The surface this binder covers is a long, mostly helical stretch of a VapC family toxin from Ignavibacteria, part of a type II toxin-antitoxin system. Hydrophobic side chains run through it, with charged ones close by and a patch of strands at one end.

Target sequence: MNELVIDTNIFIYALDKNSMFNKISSDLLTGNDNALFTTTKNISEIFAITSKLNVSRTLINRFYAEVKLNIGILFPSNQSLEIFERLIKKYKPIGNRVYDFEIVSIMLSYDIKQIATFNKKDFVEIEEIKLLAL

Starting minibinder, 68 residues: MSDSDDDRSAEGIYERVRRAAAENGETFPEARERLREVFEEFQEELDARSSSSSSSLSLSDLLDEFED

All structures and binding effects here are computed, not measured, and may be mistaken.

The binder's second helix lay against the strands around target Phe37, its third ran across target Leu29, Phe63 and Val55, and its fourth covered target Ile12 and Ile49. Each variant mutated the baseline, meaning the best binder design so far.

For p.Asn24Phe/p.Ala31Thr, the predicted binding verdict was strongly unfavorable. Binder Asn24 had only grazed target Leu69, while Ala31 made a backbone hydrogen bond to target Asn70. The variant could not be placed reliably on the target, so its contacts offered no explanation, and neither mutation could be singled out.

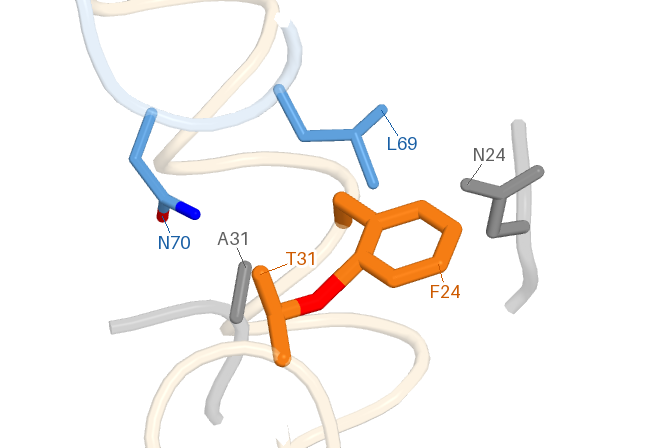
The p.Asn24Phe/p.Ala31Thr sites near target Leu69 and Asn70, with old side chains in gray, new ones in orange and target residues in blue. In every panel, a dashed line is a polar contact in that particular model; the text counts only contacts that most of the models share.

The binder was next altered by p.Leu35Phe, and its predicted grip tightened. Both side chains touched target Leu29, Glu66 and Asn70, but the ring exchanged target Phe63 for Val67 and Ile71. It probably filled this partly hydrophobic site better, outweighing the loss of binder Ala31's hydrogen bond. This became the baseline.

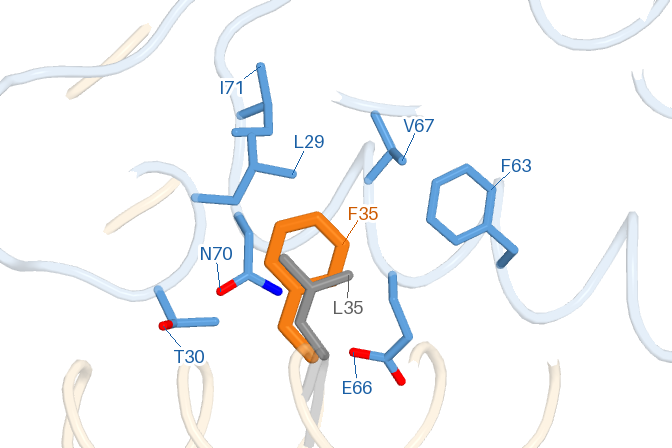
The p.Leu35Phe site among target Leu29, Phe63, Val67, Asn70 and Ile71.

For the p.Phe35Ser variant, the interface was predicted to bind worse. Serine kept only the contact with target Glu66, leaving the hydrophobic side chains that the ring had covered. A small polar residue seemed a poor substitute, even with new contacts from binder Pro29 and Arg32. Phe35 stayed.

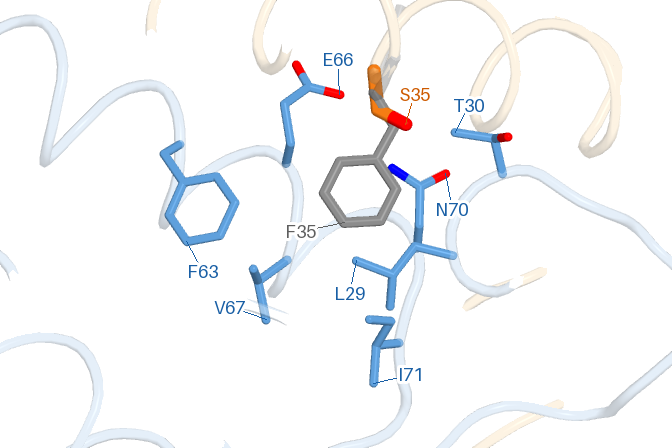
The p.Phe35Ser site with target Leu29, Glu66, Val67 and Ile71.

Introduced into the baseline, p.Leu62Ile/p.Glu67Asp produced no net change in computed binding. Isoleucine retained target Lys52 and Leu53 and added Ile49. The shorter aspartate lost a hydrogen bond to target Asn9, but also escaped the like charge of target Asp7. These effects may have been small or offsetting, and neither mutation was kept.

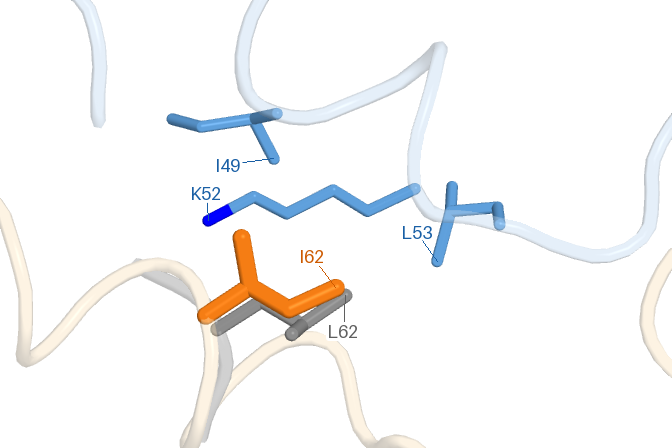
The p.Leu62Ile site beside target Ile49, Lys52 and Leu53.

The predicted verdict on p.Val38Phe/p.Phe39Leu was favorable. Binder Phe38 held on to target Arg62, Phe63 and Glu66 and also reached target Leu59. The smaller Leu39 stayed against target Ala14, Ser26 and Phe63 but released Leu29 and Thr30, while binder Phe35 lost target Val67 and Ile71. Moving the aromatic bulk one position may have suited the surface better, though neither mutation was tested alone. Both entered the baseline.

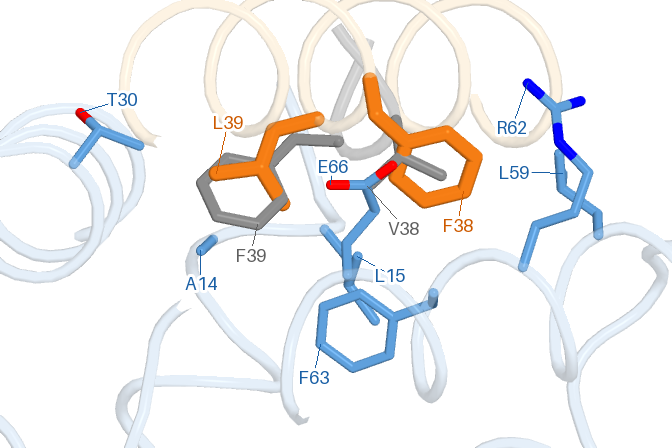
The p.Val38Phe/p.Phe39Leu sites with target Ala14, Leu59, Arg62, Phe63 and Glu66.

Altering the binder by p.Ser58Thr/p.Glu67Gln left its modelled grip much as it was. Binder position 58, in a loop, had no lasting target contact in either form. Glutamine removed the negative charge near target Asp7 but gave up the hydrogen bond to target Asn9. The baseline stood.

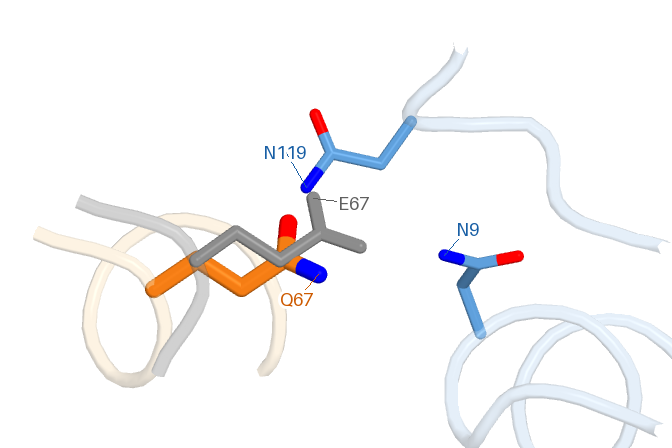
The p.Glu67Gln site near target Asn9 and Asn119.

With p.Glu67Ser, the interface was expected to bind no differently. Serine likewise shed both the repulsion and the hydrogen bond, and only brushed target Asp122. This suggested that binder Glu67 contributed little on balance, and the mutation was not retained.

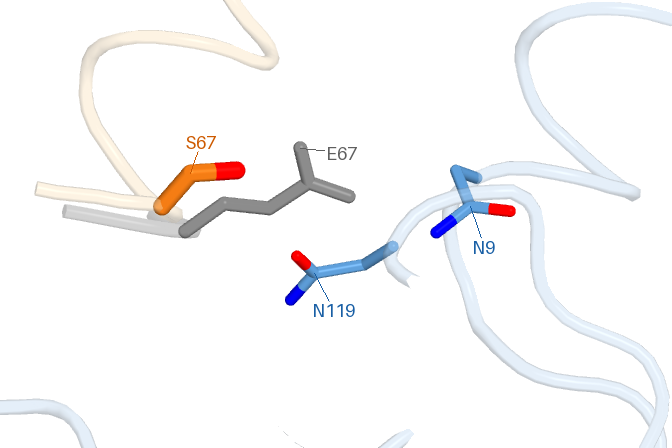
The p.Glu67Ser site near target Asn9 and Asn119.

Adding p.Asn24His/p.Ser56Pro produced no net change in predicted binding. Histidine skimmed target Leu69 just as asparagine had, and binder loop position 56 found no steady partner before or after. Neither mutation was carried forward.

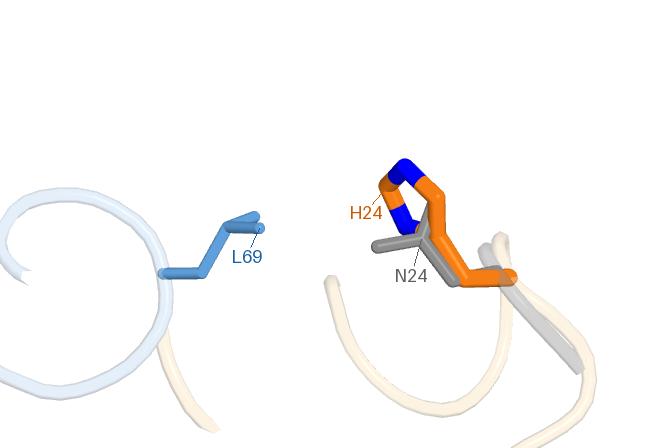
The p.Asn24His site beside target Leu69.

For p.Pro29His/p.Leu63Ile, the computed verdict was neutral. Binder position 29 remained at the fringe, by target Asn32. Isoleucine covered target Asn9, Ile12 and Tyr13 as leucine had, which suggested that this patch accepted either branched hydrophobic shape. The baseline was unchanged.

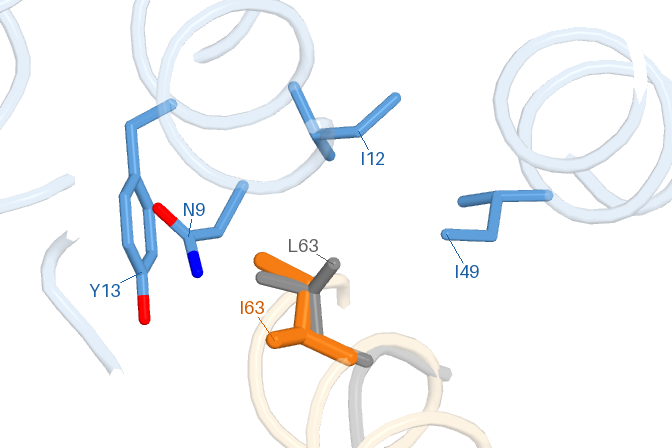
The p.Leu63Ile site with target Asn9, Ile12, Tyr13 and Ile49.

The binder was then altered by p.Tyr14His/p.Leu59Pro, which tightened its predicted grip. Histidine kept target Ala35 and Phe37 and added Met1. Proline gave up target Ile12 but stayed against Asp16 and Leu53, and neighboring binder Ser60 gained hydrogen bonds to target Asp16, including through its backbone. Proline often fits well at the start of a helix, and here it may have steadied the fourth helix against that aspartate. Both mutations joined the baseline.

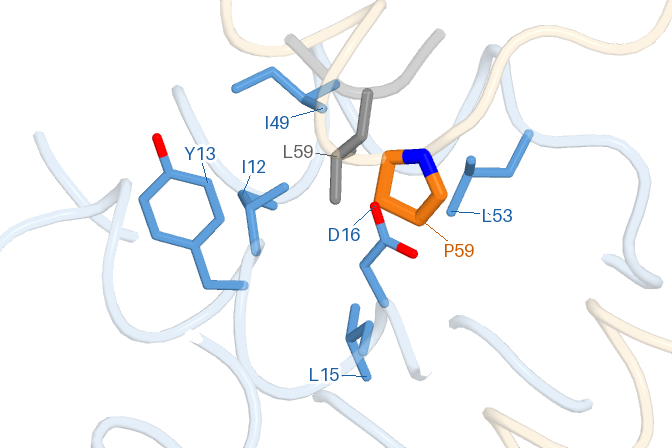
The binder's p.Leu59Pro site with target Ile12, Asp16 and Leu53.

The p.Phe35Trp/p.Leu46Ile variant was modelled to bind worse. Tryptophan added contacts with target Leu29 and Val67, including a hydrogen bond to the former's backbone, but binder Arg32 and Leu39 lost some of their packing. Isoleucine left target Leu53 and Val55 for Leu15. The larger ring may have crowded its neighbors, or isoleucine may have fitted poorly. The pair was dropped.

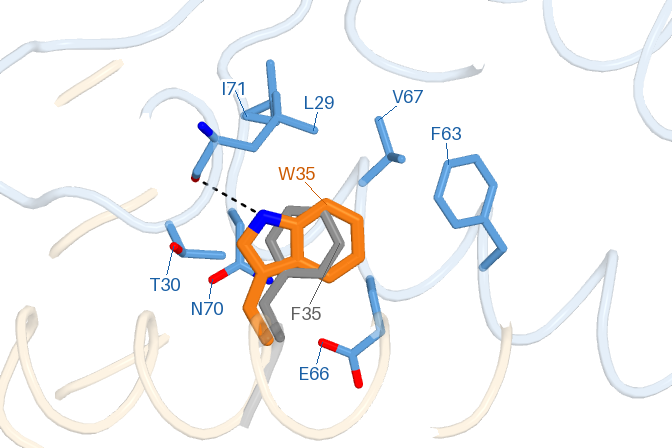
The p.Phe35Trp site among target Leu29, Thr30, Phe63, Val67 and Asn70.

Introduced into the baseline, p.Arg32Val/p.Arg36Ser produced a large loss in predicted binding. Binder Arg32 had hydrogen-bonded to the backbone of target Leu29 and Gly31, while Arg36 formed a salt bridge with target Asp27 and a hydrogen bond to Thr30. Valine merely rested on that threonine, and serine hardly reached it. The short replacements apparently could not sustain this polar network, although each one's share of the loss was unresolved. Both arginines stayed.

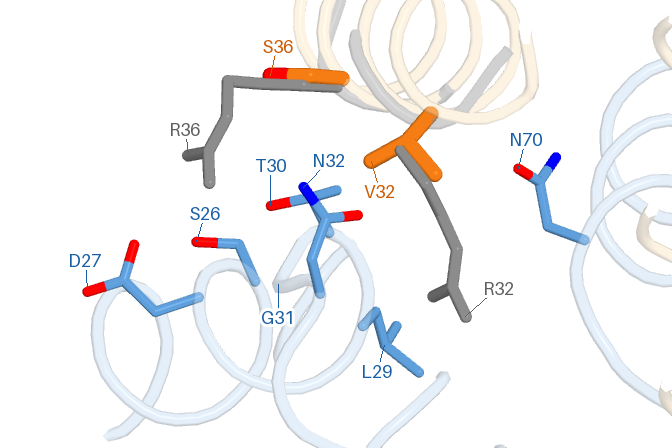
The p.Arg32Val/p.Arg36Ser sites with target Asp27, Leu29, Thr30, Gly31 and Asn70.

The predicted binding verdict on p.Asn24His/p.Asp68Gln was neutral. Histidine again only grazed target Leu69. The binder's last residue gained a backbone hydrogen bond to target Asn96, but a bond at a presumably mobile chain end may be worth little. Neither mutation was adopted.

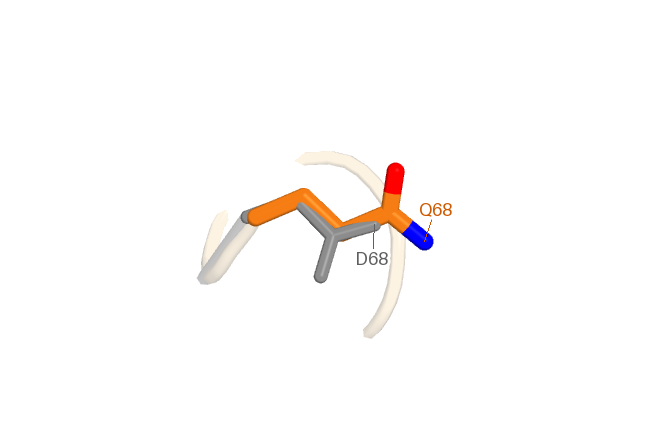
The p.Asp68Gln site, with no target residue near enough to be drawn.

Changing the binder by p.Leu46Lys loosened its computed grip. Leucine had lain against target Leu53 and Val55, whereas lysine kept only Val55, and nearby binder Phe42 and Gln43 lost packing too. A charged side chain was probably ill suited to this hydrophobic patch, and Leu46 remained.

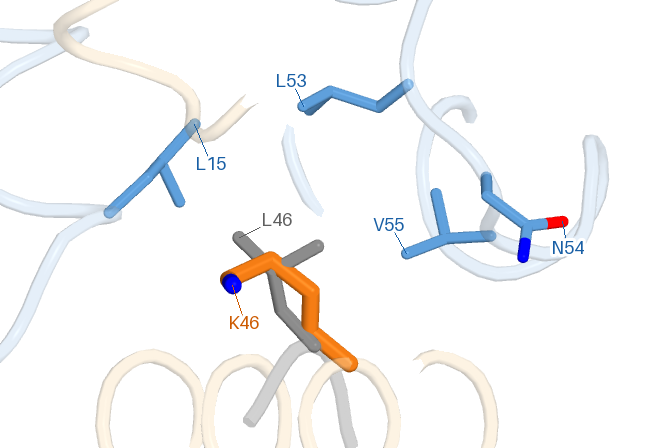
The p.Leu46Lys site with target Leu15, Leu53, Asn54 and Val55.

For the p.Arg34Asp variant, the interface was predicted to bind far worse. The salt bridge to target Glu66 vanished, leaving one acidic residue near another. The disturbance extended to the binder's second helix, where Ala10 and Ile13 lost contact with target Phe37. That charge pair may therefore have helped to position the whole binder, and Arg34 was kept.

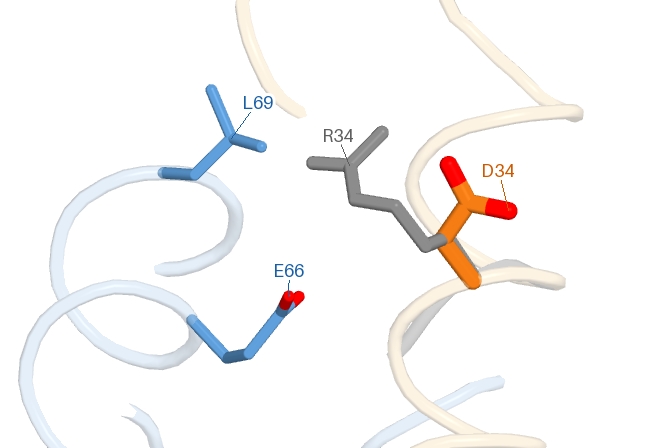
The p.Arg34Asp site near target Glu66 and Leu69.

Placed in the baseline, p.Ala10Pro produced no net change in modelled binding. Proline retained target Phe37 and Ile112 and added Glu3 and Tyr110, while binder His14 lost target Phe37. The exchange appeared roughly even, and alanine stayed.

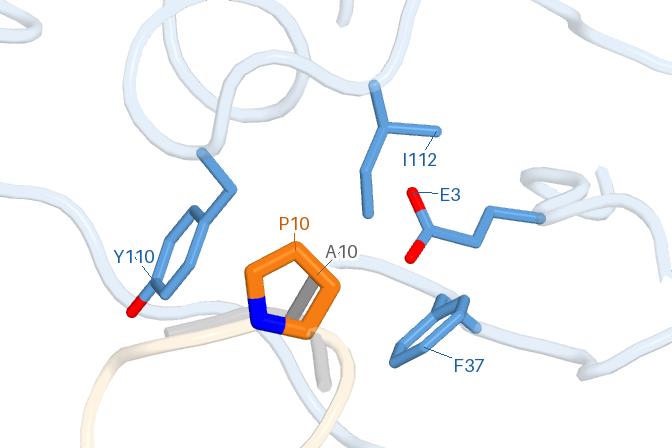
The p.Ala10Pro site with target Glu3, Phe37, Tyr110 and Ile112.

For p.Pro59Leu, the predicted verdict was unfavorable. The restored leucine reached target Ile12 and Leu15 as well as Asp16 and Leu53, yet binder Ser60 lost its backbone hydrogen bond to target Asp16, and binder Phe42 lost target Val55. Because binder His14 was still present, this reversal isolated a benefit from proline. Backbone geometry seemed to matter more here than extra hydrophobic contact, and Pro59 stayed.

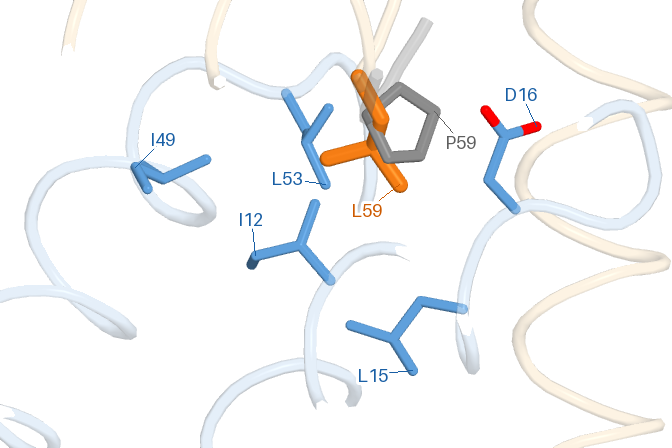
The binder's p.Pro59Leu site with target Ile12, Leu15, Asp16 and Leu53.

The best design overall carried p.Tyr14His/p.Leu35Phe/p.Val38Phe/p.Phe39Leu/p.Leu59Pro. It was predicted to bind far better than the starting design, with a confidently modelled interface.

Final sequence: MSDSDDDRSAEGIHERVRRAAAENGETFPEARERFREFLEEFQEELDARSSSSSSSLSPSDLLDEFED

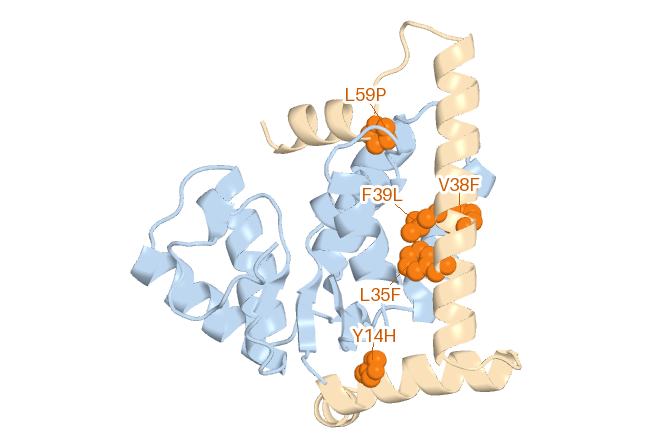
The final complex, with the target in pale blue, the binder in pale orange and side chains that differ from the start as orange spheres.

Against this target, the predictions favored a third helix that combined hydrophobic packing with well-placed positive charge. Around target Phe63, that meant phenylalanine at binder position 35 and the pairing of Phe38 with Leu39, while binder Phe42 and Leu46 covered target Leu53 and Val55. Binder Arg34 answered target Glu66, and the Arg32 and Arg36 pair engaged the target from Asp27 to Gly31. In the fourth helix they favored proline at binder position 59, with Ser60 bonded to target Asp16.

The predictions argued against serine at binder position 35, lysine at 46, an acid at 34, or shortening the arginines at 32 and 36 together. They also disfavored p.Phe35Trp/p.Leu46Ile and p.Asn24Phe/p.Ala31Thr, each tested only as a pair. The substitutions tried at binder positions 10, 29, 56, 58, 62, 63, 67 and 68 made little predicted difference.